A loop proline of the bacterial ribonuclease VapC marked the site studied here, lying against a tyrosine, an alanine and a tryptophan of the starting nanobody. Around it, helices and loops of the target offered hydrophobic patches, exposed backbone and scattered charges. Every structure was predicted, and every statement about binding was inferred from those models without measurement.

Target sequence: MSVLLDTHVWVWWLTARSPLPARERDALDALAGRRDLCLSAISLWEAQMLHSKARLEIPLALADWLEQAADERMLTVLPLDTAVVLALESLPRSFHGDPADRLIVATARSRRMPLATHDAAIRRSRAVPLWKA

Starting nanobody: QWQLVESGGGLVQAGGSLRLSCTASGFQLSDGFVGWYRQTAGNEREWVAFIFGIGITRYADSVKGRFTISRDNAKNTVYLQMNSLKPEDTAVYYCAALSLRPGGGRFVDAYWGQGTPVTVSS

Predicted structure:
Amino acid sequence: MSVLLDTHVWVWWLTARSPLPARERDALDALAGRRDLCLSAISLWEAQMLHSKARLEIPLALADWLEQAADERMLTVLPLDTAVVLALESLPRSFHGDPADRLIVATARSRRMPLATHDAAIRRSRAVPLWKA
Amino acid sequence: QWQLVESGGGLVQAGGSLRLSCTASGFQLSDGFVGWYRQTAGNEREWVAFIFGIGITRYADSVKGRFTISRDNAKNTVYLQMNSLKPEDTAVYYCAALSLRPGGGRFVDAYWGQGTPVTVSS
């Protein structure tokens, strides 16, 4: 079963010291080894935003970081396509996430995959099945 | 305290080999990003190689085929095996790991070792 990463879990997974529990990190490594990890193209844009705001300070050029952090040997980047946009219409009215969160959740829903996230609002929304390590 | 410590540098003749080590203390490197960088006098640090995740490795074009990065999580150490060394490989070599900034919550910074000098004589 493929799993969609939200932006922060993706970045945390690639960071030596982060809030990501060791059990989750090990499970994500195993999924990456099987090519069962997915990332929304929206997360690439969010990484650019974090970098531009000095919230993601990596000792590589951003282009080199993104190329490697989203390397096809580890994960599949999923596009923003018609199916994703139409899935926005099915989001519960209780879900008030920002545009990026909504698109990431819609991506998970359109592909029927669980979302790996530590975002409390997304988890409370029940808008998508949550990945459990 | 959090530290990265490089070792294994020294003086070597062109064509020789060295193995650098980057060992973390106070935290586990796990499968997080670790990169090797080098710096010559008057220049910015330049990227040499990195490893992260499930063993994804990348090398700068100038070292590709001569250098190999590897990880031993049991020893909490990342290695840089440097073969066929050239005088232009002379530099101070640093390792870097990524970490969330203390107190910053969502901020990611590089943490650097103190460096290990490598001199390749002709």
């Amino acid at each position: 079963m493929s799993v969609l990463l939200d932006t922060h879990v993706w970045v945390w997974w690639l960071t030596a010291r982060s809030p990501l529990p060791a059990r989750e990190r090990d499970a994500l490594d195993a999924l990456a080894g099987r090519r069962d990890l997915c990332l929304s193209a929206i997360s690439l844009w969010e990484a650019q935003m974090l970098h531009s705001k000095a919230r993601l300070e990596i000792p590589l050029a951003l282009a080199d970081w993104l190329e490697q952090a989203a390397d096809e040997r580890m994960l599949t980047v999923l596009p923003l396509d018609t199916a994703v946009v139409l899935a926005l219409e099915s989001l519960p009215r209780s879900f008030h996430g920002d545009p990026a969160d909504r698109l990431i959740v819609a991506t998970a829903r359109s592909r029927r995959m669980p979302l790996a996230t530590h975002d409390a609002a997304i988890r409370r929304s029940r808008a998508v099945p949550l990945w459990k390590a | 305290q959090w530290q990265l410590v490089e070792s294994g540098g020294g003086l070597v003749q062109a064509g020789g080999s060295l193995r650098l080590s980057c060992t973390a203390s106070g935290f586990q490197l796990s499968d997080g990003f670790v990169g090797w960088y080098r710096q010559t006098a008057g220049n910015e640090r330049e990227w040499v190689a990195f490893i992260f995740g499930i063993g994804i490795t990348r090398y700068a074009d100038s070292v590709k085929g001569r250098f190999t990065i590897s990880r031993d999580n049991a020893k909490n150490t990342v290695y840089l095996q440097m073969n066929s060394l050239k005088p232009e490989d002379t530099a101070v070599y640093y390792c870097a790991a990524l970490s969330l900034r203390p107190g910053g919550g969502r901020f990611v910074d590089a943490y650097w070792g103190q460096g290990t000098p490598v001199t390749v004589s002709s």

Residues were numbered sequentially along each chain, not by an antibody scheme. Each trial was compared with the reference, meaning the best design up to that point, initially the starting nanobody.

Trial 1 made the substitution L98D in CDR3. Leu98 had packed against target Thr15, Ile58 and Trp65 and shared a backbone hydrogen bond with Ala16. The predicted effect was strongly negative, and the variant could not be placed reliably on the target. A carboxylate was probably too costly to strip of water in this largely nonpolar setting.

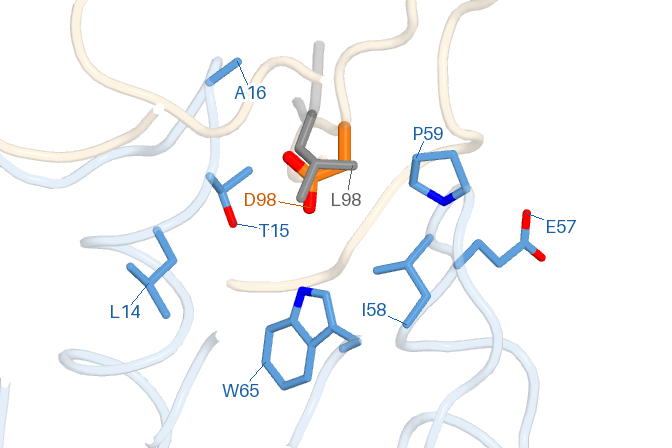
L98D beside target Leu14, Thr15, Ala16, Ile58 and Trp65, with the old side chain gray, the new one orange and target residues blue. Dashes in these pictures mark polar contacts in a single prediction; a bond that most other predictions lack is treated as absent in the text.

Trial 2 tested A110R, at a CDR3 alanine resting on target Pro59, the loop proline. The calculation heavily disfavored it and gave no trustworthy binding mode. A long, charged side chain likely could not fit where a methyl group had met the proline ring.

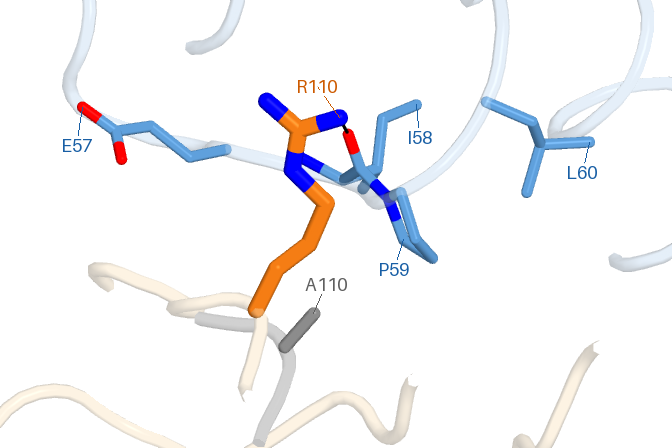
A110R with target Glu57, Ile58, Pro59 and Leu60.

In trial 3, F52W enlarged a CDR2 ring that had touched target Leu14, Gln68, Ala69 and Met74. The variant was inferior by the score. Trp52 kept the other partners but lost Ala69, while binder Phe27 gained contact with target Ala16. The indole may have been too broad to seat as the phenyl ring had.

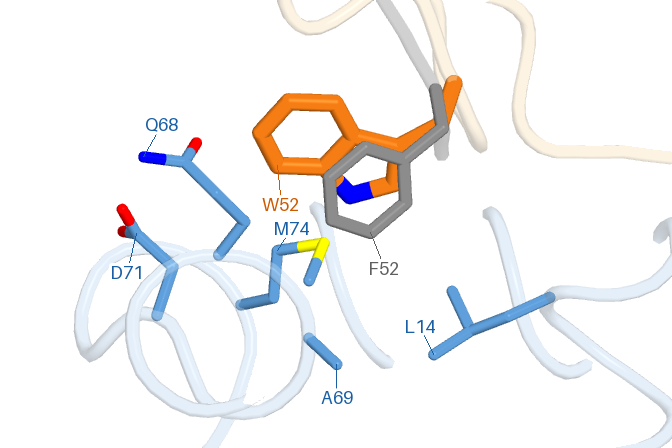
F52W among target Leu14, Gln68, Ala69 and Met74.

Trial 4 combined L29Y in CDR1 with L98I and L100I in CDR3. Leu29 had only grazed target Ala16, Leu98 had lain against Thr15, Ile58 and Trp65, and Leu100 had covered Ser18 and Pro19 while bonding to the Arg17 backbone. The set was predicted to impair binding severely, and no dependable complex emerged. Branching close to the main chain might have disturbed CDR3 backbone pairing, but no substitution was isolated.

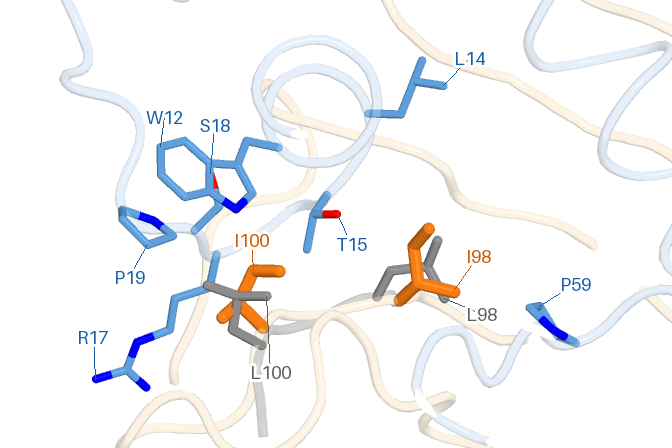
L98I and L100I near target Thr15, Arg17, Ser18 and Pro19.

Trial 5 introduced I54L, L98R and A110D. Ile54 of CDR2 had contacted target Asp29, Ala32 and Met74, Leu98 the Ile58 and Trp65 patch, and Ala110 the Pro59 ring. This was computed to be highly unfavorable, with the binder's placement left uncertain. Putting charges at nonpolar contacts was a plausible cause, in line with trials 1 and 2.

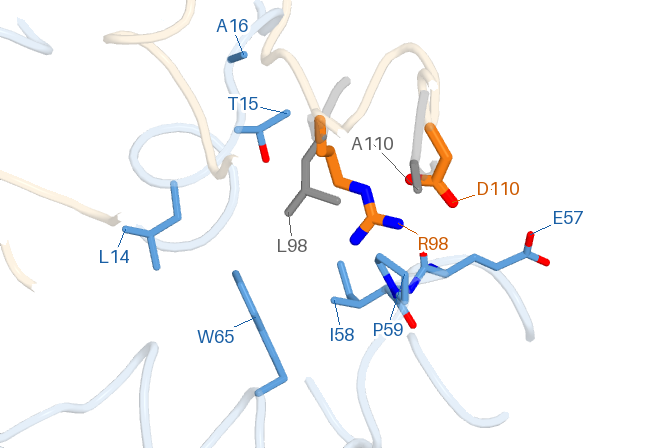
L98R and A110D laid onto the earlier design's pose, near target Thr15, Ile58, Pro59 and Trp65.

Trial 6 comprised R58L, L98V and D109L. Binder Arg58, in CDR2, had hydrogen-bonded to target Gln68 and paired with Asp71, close to Arg73. Leu98 had occupied its hydrophobic patch, and Asp109 of CDR3 had sat near target Glu57. The variant was far inferior by the score, and its contacts could not be assigned. Losing the salt bridge and shortening residue 98 could both have contributed.

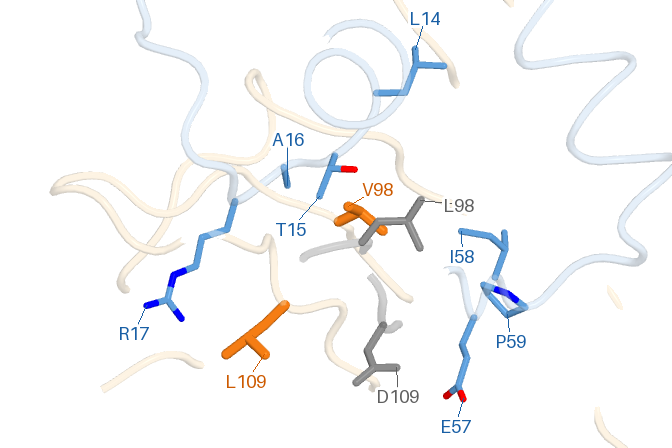
L98V and D109L laid onto the earlier design's pose, near target Thr15, Ala16, Glu57 and Ile58.

Trial 7 altered every CDR with G32E, F50Y and F107H. Gly32 had lightly touched target Leu14, Thr15, Ala16 and Arg25, Phe50 had met Leu60 and Gln68, and Phe107 had leaned on Arg55. The predicted effect was large and negative, leaving no credible orientation. Glutamate may have crowded the space beside the target loop, although the aromatic changes could not be excluded.

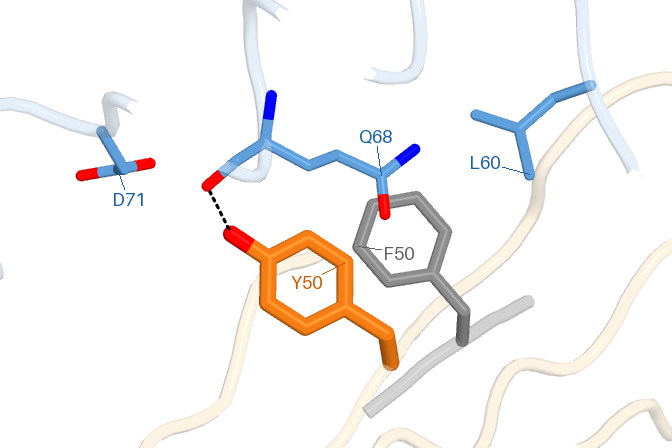
F50Y with target Leu60, Gln68 and Asp71.

In trial 8, D31N replaced a CDR1 aspartate lying against target Asp29. The calculation favored it, and the variant became the reference. Asn31 hydrogen-bonded to Asp29, so a similarly sized amide had apparently turned repulsion into attraction. Nearby, binder Phe52 traded target Met74 for Trp65, Ile56 gained Asp71, and Ile54 lost Asp29.

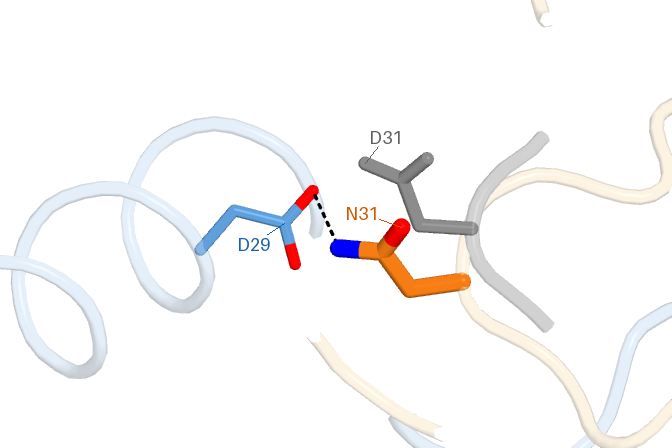
D31N next to target Asp29.

Trial 9 placed A97P in CDR3, where the alanine had scarcely reached target Ala16. Binding was predicted to be greatly impaired. Pro97 made the same marginal contact, but binder Tyr37 lost its hydrogen bond to the target Pro59 backbone, and Leu98 lost a backbone bond to Arg17. Proline's rigid geometry probably distorted the base of the loop.

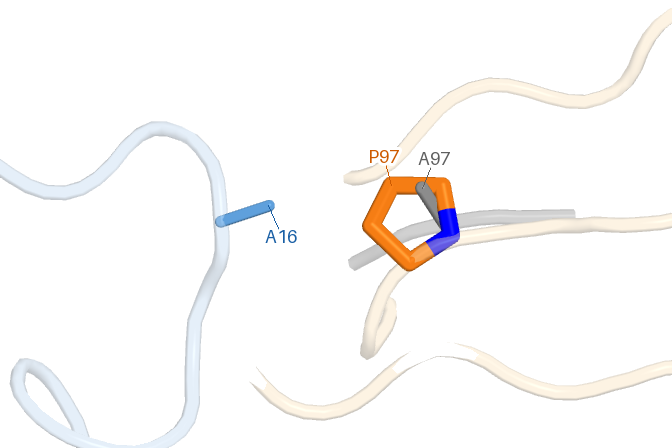
A97P next to target Ala16.

Trial 10 changed the neighboring residue with A96D. Ala96 had just brushed target Pro59. The substitution was strongly disfavored by the calculation, which settled on no reliable complex. Lost contact could hardly explain this, so the charge may instead have upset packing at the foot of CDR3.

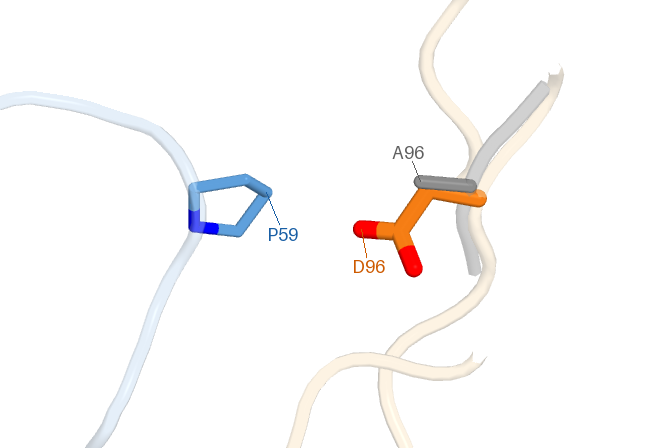
A96D next to target Pro59.

Trial 11 examined S30D, at a CDR1 serine in faint contact with target Arg25. It was computed to be unfavorable, even though Asp30 packed against Arg25 and formed a salt bridge with it. Binder Leu98 and Leu100 both lost backbone hydrogen bonds to target Arg17, which suggested that the new ion pair did not repay the disturbance in CDR3.

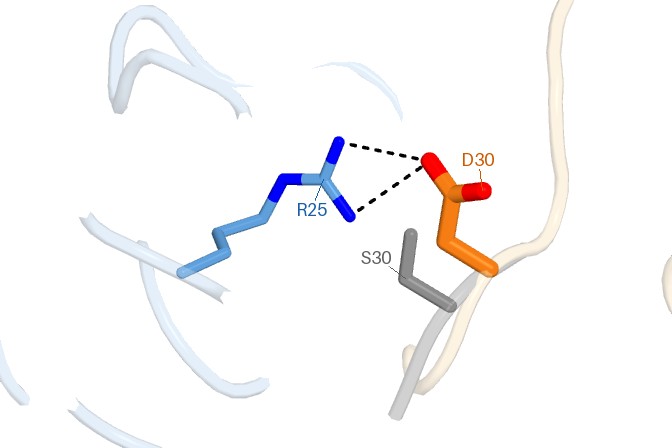
S30D next to target Arg25.

Trial 12 joined F33M, I56L and V108K. Phe33 of CDR1 had bonded to the backbone of target Leu14, and Ile56 of CDR2 had touched Asp71, Arg73 and Met74. Val108 of CDR3 had packed against target Leu56 while pairing with the backbone of Arg55 and Glu57. The design was much inferior by the score and had no convincing pose. Lysine at a hydrophobic contact was one possible reason among several.

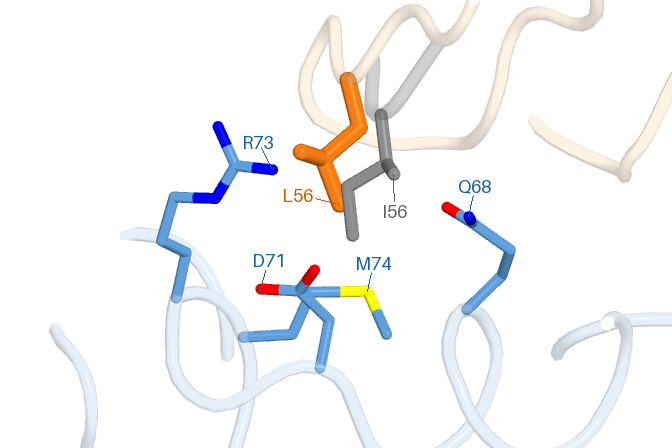
I56L among target Gln68, Asp71, Arg73 and Met74.

In trial 13, G32A added a methyl group where the CDR1 glycine had skimmed target Leu14, Thr15 and Ala16. The predicted effect was positive, and the substitution was carried forward with D31N. Binder Ala32 packed against target Thr15 and Ala16, and Phe33 reached Pro59 and Leu60. In CDR3, Leu100 moved its backbone bond from target Arg17 to Ala16, while Leu98 lost Thr15 and Arg17. The methyl likely filled a small gap.

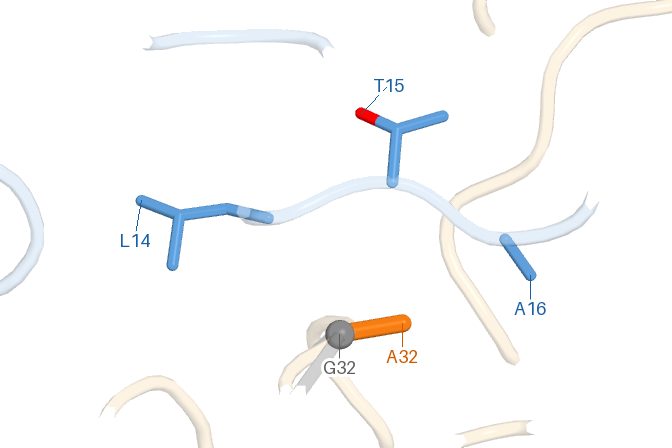
G32A beside target Leu14, Thr15 and Ala16.

Trial 14 tested F52H, at the CDR2 ring then contacting target Leu14, Gln68 and Ala69. This was predicted to impair binding. His52 touched target Trp13, Leu14 and Met74, binder Phe33 shifted from Pro59 and Leu60 to Leu14 and Gln68, and Tyr37 lost its bond to Pro59. In this background, the smaller, more polar ring seemed to unsettle neighboring contacts.

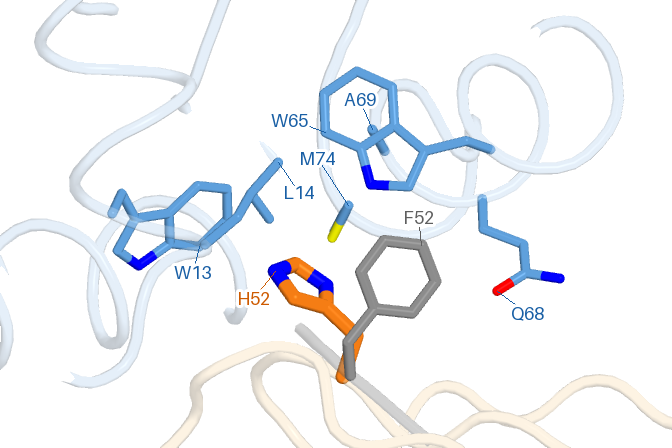
F52H among target Trp13, Leu14, Gln68, Ala69 and Met74.

Trial 15 paired R106L with D109S in CDR3. Arg106 had rested on target His8, and Asp109 had lain near the like charge of Glu57. The pair was superior by the score and entered the reference. Leu106 contacted target His8, Val11 and Leu50, Ser109 hardly touched Glu57, and Leu100 gained Trp12. Added hydrophobic packing, reduced repulsion or both could have been responsible.

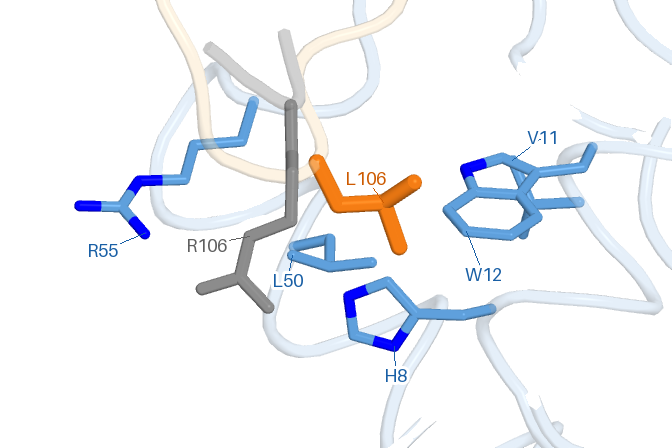
R106L among target His8, Val11, Trp12 and Leu50.

Trial 16 brought L98R, S99V and V108P into CDR3. Leu98 had packed against target Ile58 and Trp65, Ser99 had hydrogen-bonded to Arg17, and Val108 had touched Thr15 and Leu56 while pairing with Arg55 and Glu57. The combination was computed to be very unfavorable. Arg98 kept only its backbone bond to target Ala16, Val99 lay on Arg17, and Pro108 met Val11 and Thr15 without any backbone pairing. Proline's missing amide hydrogen and the lost leucine packing were both likely liabilities.

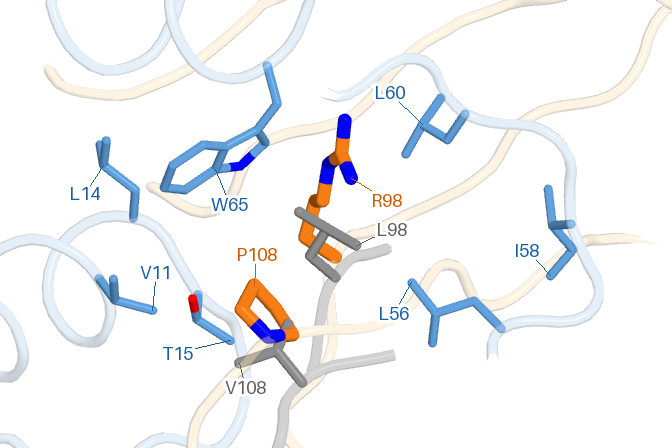
L98R and V108P near target Val11, Thr15, Leu56, Ile58 and Trp65.

Trial 17 rewrote a CDR3 stretch with L106R, F107R and V108G. Leu106 had covered target His8, Val11 and Leu50, Phe107 had met Arg55, and Val108 had run along Arg55 to Glu57. The predicted effect was sharply negative. None of the new residues held a stable contact, and binder Ser99 and Leu100 lost their hydrogen bonds to the target. Without its hydrophobic side chains, and with a flexible glycine, the segment presumably came loose.

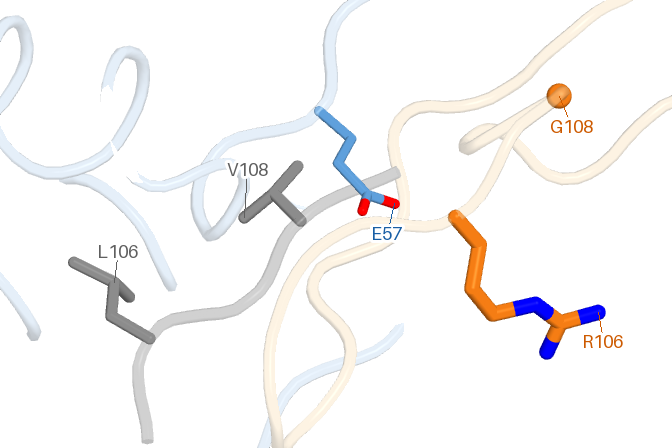
L106R and V108G near target Glu57, with the old binder laid onto the new pose.

Trial 18 combined F52H, S99V and S109E. Phe52 had touched target Leu14, Gln68, Ala69 and Met74, Ser99 had bonded to Arg17, and Ser109 had grazed Glu57. The calculation favored the set, which became the reference. His52 hydrogen-bonded to the target Gln68 backbone and packed against Gln68 and Met74, Val99 covered Ala16 and Arg17, and Phe33 gained Leu14 and Gln68. These contacts perhaps outweighed the like charge that Glu109 brought near target Glu57. Since F52H alone had been disfavored in trial 14, it either depended on its background or was offset by its companions.

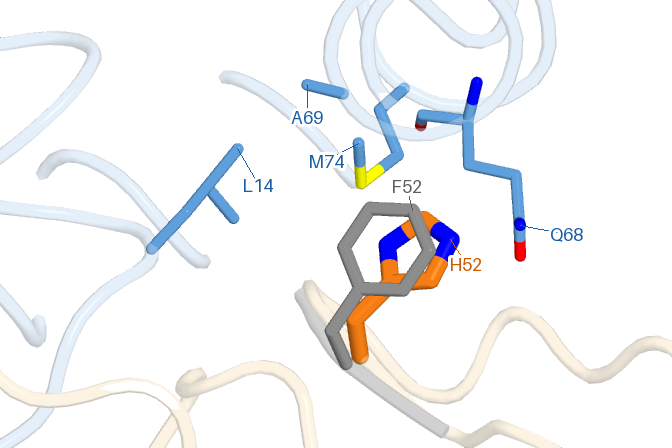
F52H among target Leu14, Gln68, Ala69 and Met74.

The design from trial 18 was the best overall, far superior to the start by the score and with a confidently predicted interface. It differed from the start by D31N, G32A, F52H, S99V, R106L and D109E.

Final nanobody: QWQLVESGGGLVQAGGSLRLSCTASGFQLSNAFVGWYRQTAGNEREWVAFIHGIGITRYADSVKGRFTISRDNAKNTVYLQMNSLKPEDTAVYYCAALVLRPGGGLFVEAYWGQGTPVTVSS

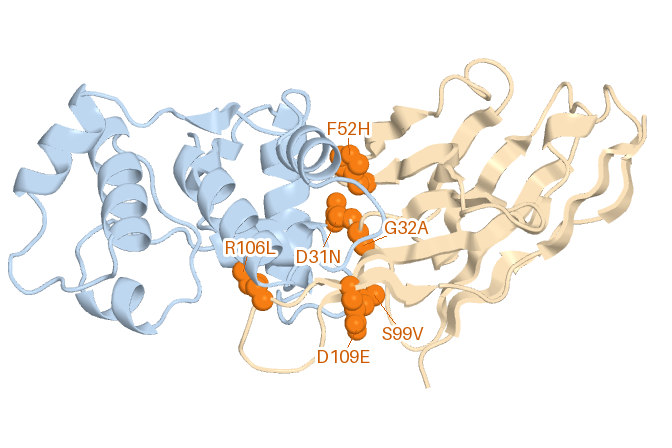
The final complex, with the target pale blue, the binder pale orange and side chains that differ from the start as orange spheres.

Taken together, the predictions favored a binder whose CDR3 paired with exposed target backbone, through Leu98 and Leu100 at Ala16 and through Val108 and Ala110 along Arg55 to Glu57. Nonpolar side chains accompanied this pairing: leucine at binder position 98 against target Ile58, valine at 108 against Thr15 and Leu56, and leucine at 106 against His8, Val11 and Leu50. Target Pro59 was met by the small Ala110 together with framework Tyr37 and Trp112.

In CDR1, the calculation preferred a neutral amide at 31 facing target Asp29 and alanine at 32, with Phe33 spanning target Leu14 and Trp65. In CDR2, Ile54 and Ile56 covered target Met74, and position 52 suited phenylalanine, or histidine in the final background, while tryptophan was disfavored. Position 109 showed no clear charge preference.

The predictions argued against aspartate at binder positions 96 or 98, arginine at 110, proline at 97, and aspartate at 30 despite its salt bridge. Every design that replaced Leu98 or Val108 was strongly disfavored, although Val108 was only ever changed alongside other residues.